Substitutions in an antibody Fv against a PTS sugar transporter subunit IIB

The target is subunit IIB of a PTS sugar transporter from Actinomycetes, possibly a single domain of it.

Target sequence: MKILTVCGMGIGTSILLKMNTEKALKALGASADVEASDIGSARGAARTVDIVLISHDLAEQLGDVPAKVIEIQNFLSVDEISQKLAPEV

Starting Fv: VH: EVQLVQSGAEVKKPGESLKISCKGSGYDSDYYLIGWVRQMPGKGLEWMGIIFPPTSIIRYSPSFQGQVTISADKSITTAYLQWSSLKASDTAMYYCARLIIGLKSMELYWGQGTLVTVSS VL: DIVMTQTPLSSPVTLGQPASISCRSSQSLLSSDGSNGLSWLQQRPGQPPRLLIYKASNRFSGVPDRFSGSGAGTDFTLKISRVEAEDVGVYYCMQLKGDSATFGGGTKVEIK

Folding the sequences together gives this model.
């Protein structure tokens, strides 16, 4: 399973979303490859992943992609990420 | 209190290597990044790149991609900026900055600067 | 990259009078939470930069209330209501919304 994280609420926030996604996966007892992307690269990178975790403010810019798109409101909340990932893992 | 202490001033010749450091203290948050900023004599600020020490992931400014190496040792809360072969045009003040990211807030702290002089 | 354009390049000001600095971005800095990823920095002569304003209008801790930020989207303003001698220096806007940080060219505030 491959997950792409995309966040645009500030410089480097996609990487912080990656970190919290890895924490959420550990808490769920699940395993996945998690990669961070900027919005400019996200559409291309999304073609090779199963899930895109994206901040709400960027979801429209991503457009249609073949992966499952999950919108995150609070990229600092491991609980939100866990709750939204649980059905998919 | 948050402190960023940079290594001391350097006087180098073209072609020499150099690694300068930025040691942080006063925070234990995982939600931060370290950025490097160049200021050429009499000029403005230029972002060089950032590192996310908990993940070791790096993002370079396009102008600095391939020109410098950014790294970190999270065990001693230290970030590094290094050149394999210095040029005279690398003469500048180099600052590190720590950005601490909250959902609604932001904190930004700066090191004292490291003056690098590269001359024949 | 998002380009940041500052005006004026230099702002000589009589002590006790106001100063106003403009910053324009090539793209909107507005996020979905209604905040703008625009910061203002001050660099006094011979010192490192320091944060004055974050998210367009929030004063950082320890910053005097004579400093205020305003604006949204692509147009932002830093105001100093009454310039003091310690306010001499160069002021930079900085965007943190995009994939990278970028700075404006700087505005020198000096006492005339």
């Amino acid at each position: 399973m491959k997950i792409l994280t995309v966040c645009g609420m500030g410089i480097g926030t996609s990487i912080l979303l990656k970190m919290n996604t890895e924490k959420a996966l550990k808490a769920l007892g699940a395993s996945a490859d998690v990669e961070a992307s900027d919005i400019g690269s996200a559409r291309g990178a999304a073609r090779t992943v199963d899930i895109v975790l994206i901040s709400h403010d960027l979801a429209e810019q991503l457009g249609d992609v073949p992966a499952k798109v999950i919108e995150i409101q609070n990229f600092l909340s491991v609980d939100e990420i866990s709750q939204k990932l649980a059905p998919e893992v | 209190e948050v402190q960023l202490v940079q290594s001391g001033a350097e006087v180098k010749k073209p072609g020499e290597s150099l690694k300068i450091s930025c040691k942080g203290s006063g925070y234990d948050s995982d939600y931060y990044l370290i950025g490097w900023v160049r200021q050429m004599p009499g000029k403005g600020l230029e972002w060089m790149g950032i590192i996310f020490p908990p993940t070791s992931i790096i993002r370079y400014s396009p102008s600095f991609q391939g020109q410098v190496t950014i790294s970190a040792d999270k065990s001693i809360t230290t970030a590094y900026l290094q050149w394999s072969s210095l040029k005279a045009s690398d003469t500048a003040m180099y600052y590190c900055a720590r950005l601490i990211i909250g959902l609604k807030s932001m904190e930004l702290y700066w090191g004292q600067g490291t003056l690098v002089t590269v001359s024949s | 990259d998002i380009v940041m354009t500052q005006t004026p390049l230099s702002s000589p000001v009589t002590l006790g009078q106001p100063a106003s600095i403009s910053c324009r971005s090539s793209q909107s800095l507005l996020s979905s939470d209604g905040s703008n990823g625009l910061s203002w920095l001050q660099q006094r002569p011979g010192q490192p930069p320091r944060l004055l304003i974050y998210k367009a209008s929030n004063r950082f801790s320890g910053v005097p209330d004579r400093f205020s930020g305003s604006g949204a989207g692509t147009d932002f303003t830093l105001k100093i209501s009454r310039v003091e001698a310690e306010d001499v220096g160069v002021y930079y806007c900085m965007q943190l919304k995009g994939d990278s940080a970028t700075f404006g060219g700087g505005t020198k505030v000096e006492i005339k």

The site includes a target loop bearing M9, I11 and G12, and the following helix, where nonpolar I15, L16 and M19 lie among K18, N20 and K23. Target D57 and N74 to L76 also take part.

Binder residues are marked VH or VL and numbered sequentially along each chain. All structures and outcomes here are computed predictions, not laboratory measurements. Each step modifies the reference, meaning the best design so far, and is compared with it.

Step 1. Problem: Is VH L33->S any cause for concern? Solution: Yes, binding is predicted to worsen. In CDR-H1, VH L33 rests against target I11. The variant cannot be placed reliably, but small, polar serine probably covers that nonpolar side chain poorly. Leucine stays.

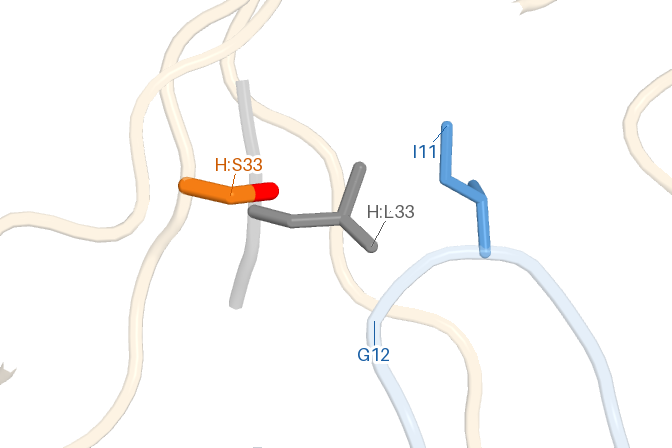
VH L33->S near target I11 and G12, with the old side chain gray, the new one orange and target residues blue. Dashes in these pictures mark polar contacts in a single prediction; some don't hold up in repeat predictions, and the text doesn't count them.

Step 2. Problem: Does the VH Y31->R variant hold the target more tightly? Solution: Seemingly not; its predicted grip loosens. VH Y31 in CDR-H1 lies against target M19, N20 and L76 and hydrogen-bonds to N20. The variant's pose is uncertain, though flexible, charged arginine is plausibly a poor substitute for a ring on this largely nonpolar patch. Tyrosine stays.

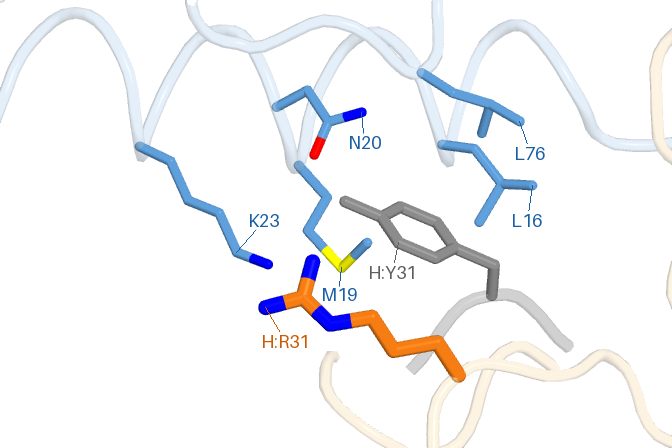
VH Y31->R laid onto the earlier pose, with target L16, M19, N20, K23 and L76.

Step 3. Problem: Is binding preserved, improved or reduced following VH T55->V with VL A101->W? Solution: Reduced, in the prediction. VH T55 in CDR-H2 only grazes target I15 and M19, as VL A101 in CDR-L3 does target I11. No dependable pose emerges. Tryptophan may crowd the interface, or the threonine hydroxyl may be missed; the effects cannot be separated. Neither substitution is kept.

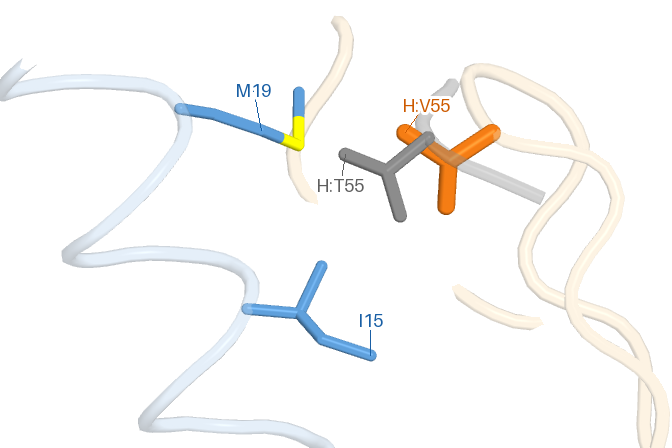
VH T55->V with target I15 and M19.

Step 4. Problem: Does VL G98->T favor binding or disfavor it? Solution: It is predicted to favor it strongly. In CDR-L3, the glycine skims target G10 and I11 and the threonine skims only I11, so direct contact does not explain the gain. However, neighboring VL D99 no longer sits close to the like-charged target D38. Threonine may restrict the loop to a shape that eases this repulsion. The variant becomes the reference.

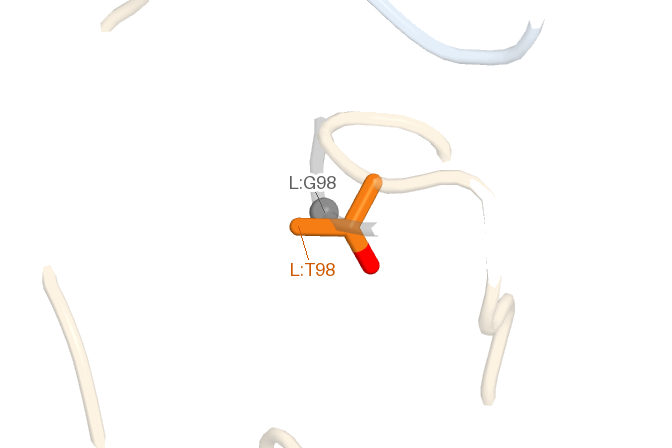
VL G98->T, with the old binder laid onto the new pose and no target residue near enough to draw.

Step 5. Problem: Summarize the binding consequence of VH I101->E. Solution: Greatly reduced predicted binding. VH I101 in CDR-H3 makes hydrophobic contact with target L16. The variant has no trustworthy pose; a likely cause is the cost of burying a carboxylate against leucine. Isoleucine stays.

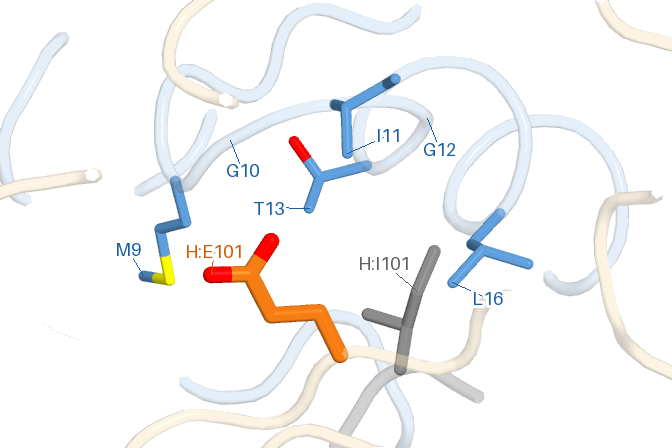
VH I101->E laid onto the earlier pose, with target M9 to T13 and L16.

Step 6. Problem: Consider VL D99->E. Does it raise, lower or preserve binding? Solution: It lowers predicted binding. In the reference, VL D99 in CDR-L3 hydrogen-bonds to the backbone of target G12. Glutamate loses that bond and merely brushes target I11 and G12. The charge is unchanged, which suggests that the longer side chain misplaces the carboxylate. Aspartate stays.

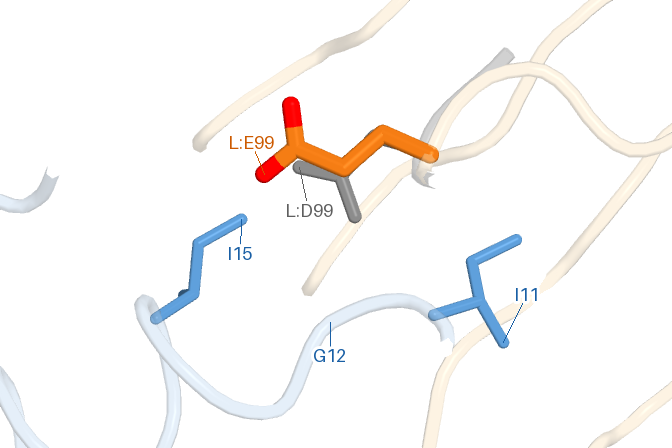
VL D99->E with target I11, G12 and I15.

Step 7. Problem: Is VH D30->R any cause for concern? Solution: Yes, binding is predicted to worsen. VH D30 in CDR-H1 forms a salt bridge with target K23, whereas arginine, positive like the lysine, finds no lasting contact. Adjacent VH Y31 also loses its contacts with target L16 and N20, including the hydrogen bond, so the bridge may help position the loop. Aspartate stays.

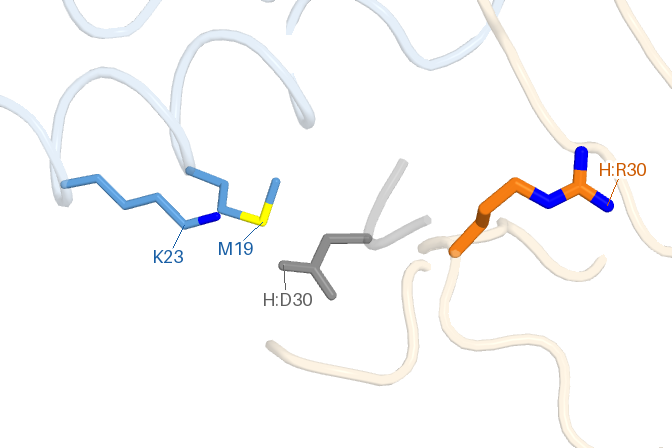
VH D30->R with target M19 and K23.

Step 8. Problem: Does the VL D99->V variant hold the target more tightly? Solution: Seemingly not; its predicted grip loosens sharply. The variant's placement is unresolved, but valine's side chain cannot accept the hydrogen bond from the target G12 backbone. Together with step 6, this suggests that both polarity and length matter here. The reference is unchanged.

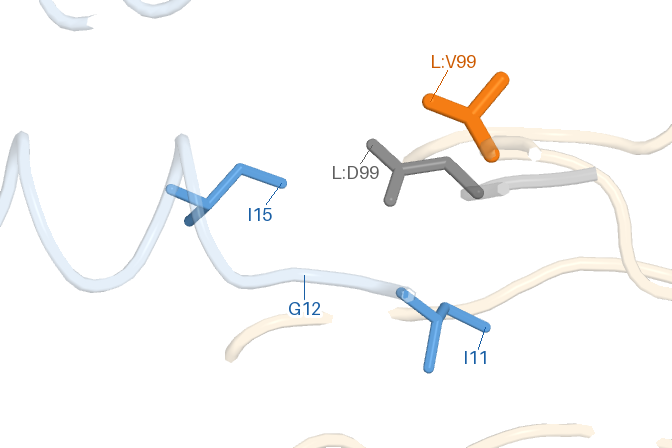
VL D99->V laid onto the earlier pose, with target I11, G12 and I15.

Step 9. Problem: Is binding preserved, improved or reduced following VL L96->D? Solution: Roughly preserved, as modelled. At this CDR-L3 position, both residues touch target I11 and form a backbone-to-backbone hydrogen bond with it, and reliance on the main chain may explain the tolerance. VH L99 gains contact with target I11, while VL K55 and VL K97 gain hydrogen bonds to the backbones of target M9 and I11 respectively, without net benefit. Leucine stays.

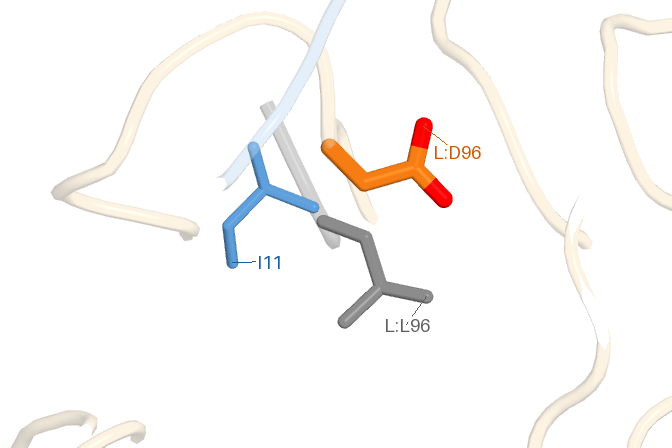
VL L96->D with target I11.

Step 10. Problem: Does VL S32->L with VL K97->Y favor binding or disfavor it? Solution: The pair is predicted to disfavor it. VL S32 in CDR-L1 touches target D57 and L58 and hydrogen-bonds to that aspartate; leucine retains only the contact with target D57, without the bond. At VL 97 in CDR-L3, both residues hardly reach target G10 and I11. The lost hydroxyl is a plausible cause, though it is not isolated. Neither substitution is kept.

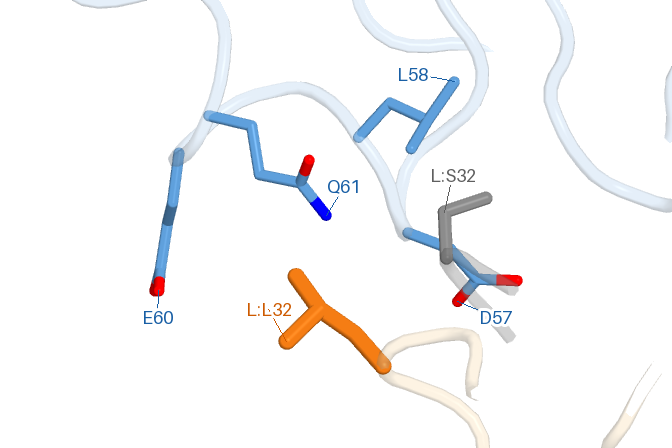
VL S32->L, with the old binder laid onto the new pose, near target D57, L58, E60 and Q61.

Step 11. Problem: Summarize the binding consequence of VL D33->T with VL K97->R. Solution: Greatly reduced predicted binding. VL D33 in CDR-L1 lies against target M9 and hydrogen-bonds through its backbone to target D57, while VL K97 is marginal to the interface. A disturbed CDR-L1 could be responsible, but with paired substitutions and no reliable pose, the cause stays open. Both are dropped.

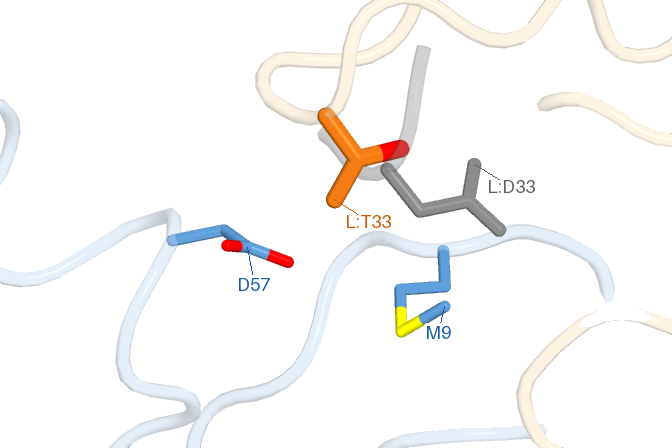
VL D33->T with target M9 and D57.

Step 12. Problem: Consider VH I57->D with VL S31->L. Does the pair raise, lower or preserve binding? Solution: It raises predicted binding greatly. VH I57 in CDR-H2 touches target I15 and K18; aspartate keeps the I15 contact and forms a salt bridge with K18. In CDR-L1, VL L31 meets target M9 as serine does, but offers more nonpolar surface. Elsewhere, VH D30 reaches target M19, VH W47 reaches target I11, and VH L33 shifts from target I11 to G12. Either substitution or both may contribute, and both enter the reference.

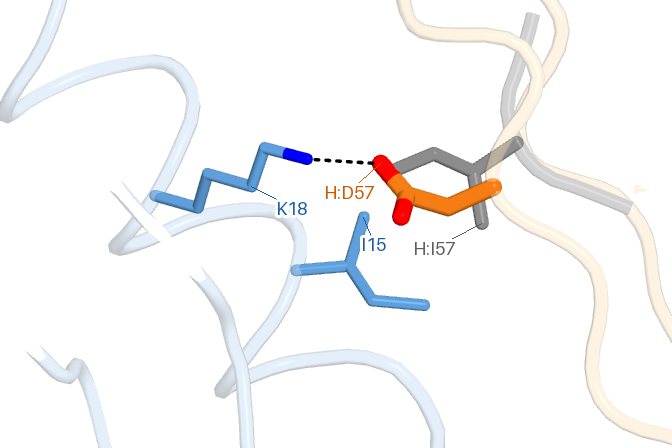
VH I57->D with target I15 and K18.

Step 13. Problem: Is VL L96->T any cause for concern? Solution: No, it seems to leave predicted binding alone. Threonine keeps the backbone hydrogen bond and contact with target I11, and VH D57 adds contact with target K18. As in step 9, the main chain appears to matter more than the side chain. Leucine stays.

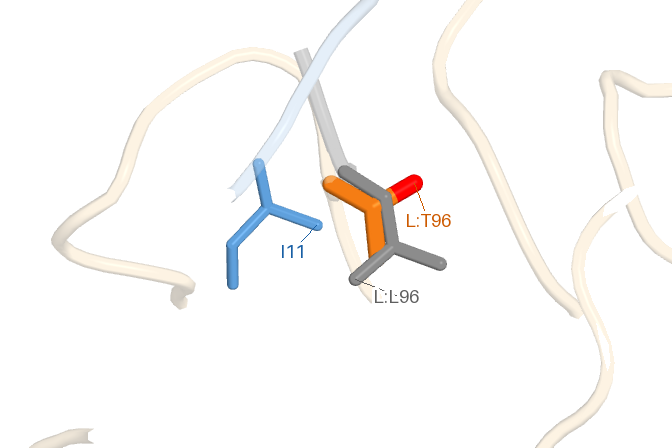
VL L96->T with target I11.

Step 14. Problem: Does the VH F52->H variant hold the target more tightly? Solution: Seemingly yes; its predicted grip tightens. In CDR-H2, both rings sit against target I15, L16 and M19, so their partners alone do not explain the gain. VH L33 regains target I11 and VH D57 adds contact with target K18, suggesting that the smaller ring lets its neighbors settle closer. Histidine joins the reference.

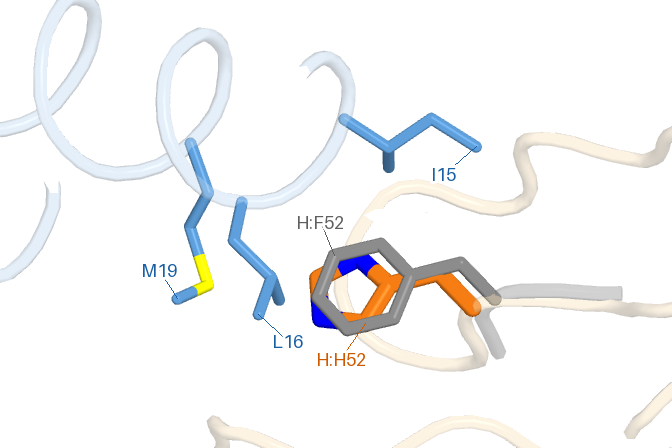
VH F52->H with target I15, L16 and M19.

Step 15. Problem: Is binding preserved, improved or reduced following VH I50->L? Solution: Roughly preserved, as modelled. Both isomers contact target I11 from CDR-H2, and similar nonpolar bulk seems to serve equally well. VL L31 gains contact with target G10 without clear benefit. Isoleucine stays.

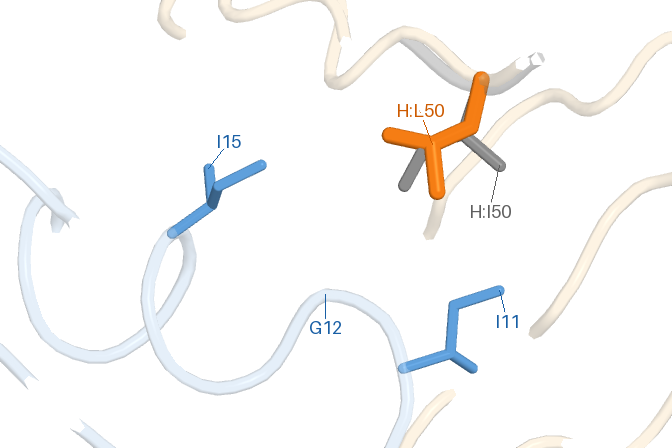
VH I50->L with target I11, G12 and I15.

The best design overall carries VH F52->H, VH I57->D, VL S31->L and VL G98->T. It is predicted to bind far better than the start, with a confidently modelled interface.

Final Fv: VH: EVQLVQSGAEVKKPGESLKISCKGSGYDSDYYLIGWVRQMPGKGLEWMGIIHPPTSDIRYSPSFQGQVTISADKSITTAYLQWSSLKASDTAMYYCARLIIGLKSMELYWGQGTLVTVSS VL: DIVMTQTPLSSPVTLGQPASISCRSSQSLLLSDGSNGLSWLQQRPGQPPRLLIYKASNRFSGVPDRFSGSGAGTDFTLKISRVEAEDVGVYYCMQLKTDSATFGGGTKVEIK

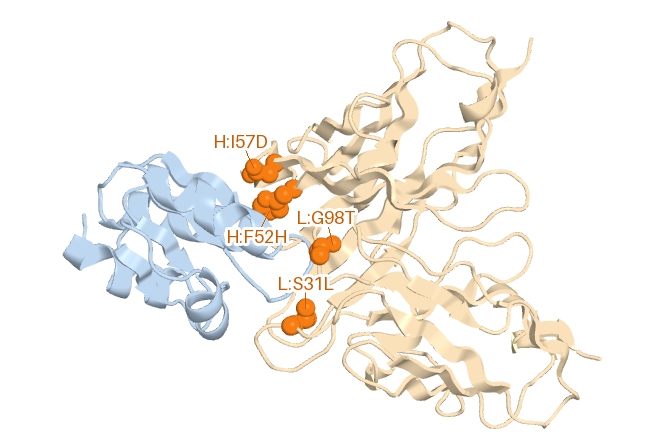
The final complex, with the target pale blue, the binder pale orange and side chains that differ from the start as orange spheres.

The predictions favor a binder that covers the target's nonpolar center. VH L33 and either isoleucine or leucine at VH 50 meet target I11, while VH I101 meets target L16. Rings suit the helix, with tyrosine at VH 31 also hydrogen-bonding to target N20, and histidine preferred over phenylalanine at VH 52. Acidic residues suit the flanking lysines: VH D30 pairs with target K23 and VH D57 with target K18, although the latter is assessed only alongside VL L31, which contacts target M9.

In VL, the predictions favor aspartate at 99 for the target G12 backbone and threonine over glycine at 98, while 96 accepts leucine, aspartate or threonine with its backbone bond intact. Paired substitutions give weaker grounds for keeping VL S32 and VL D33. The predictions argue against small polar or charged replacements at VH 31, 33 and 101, positive charge facing target K23, and a longer or nonpolar side chain at VL 99.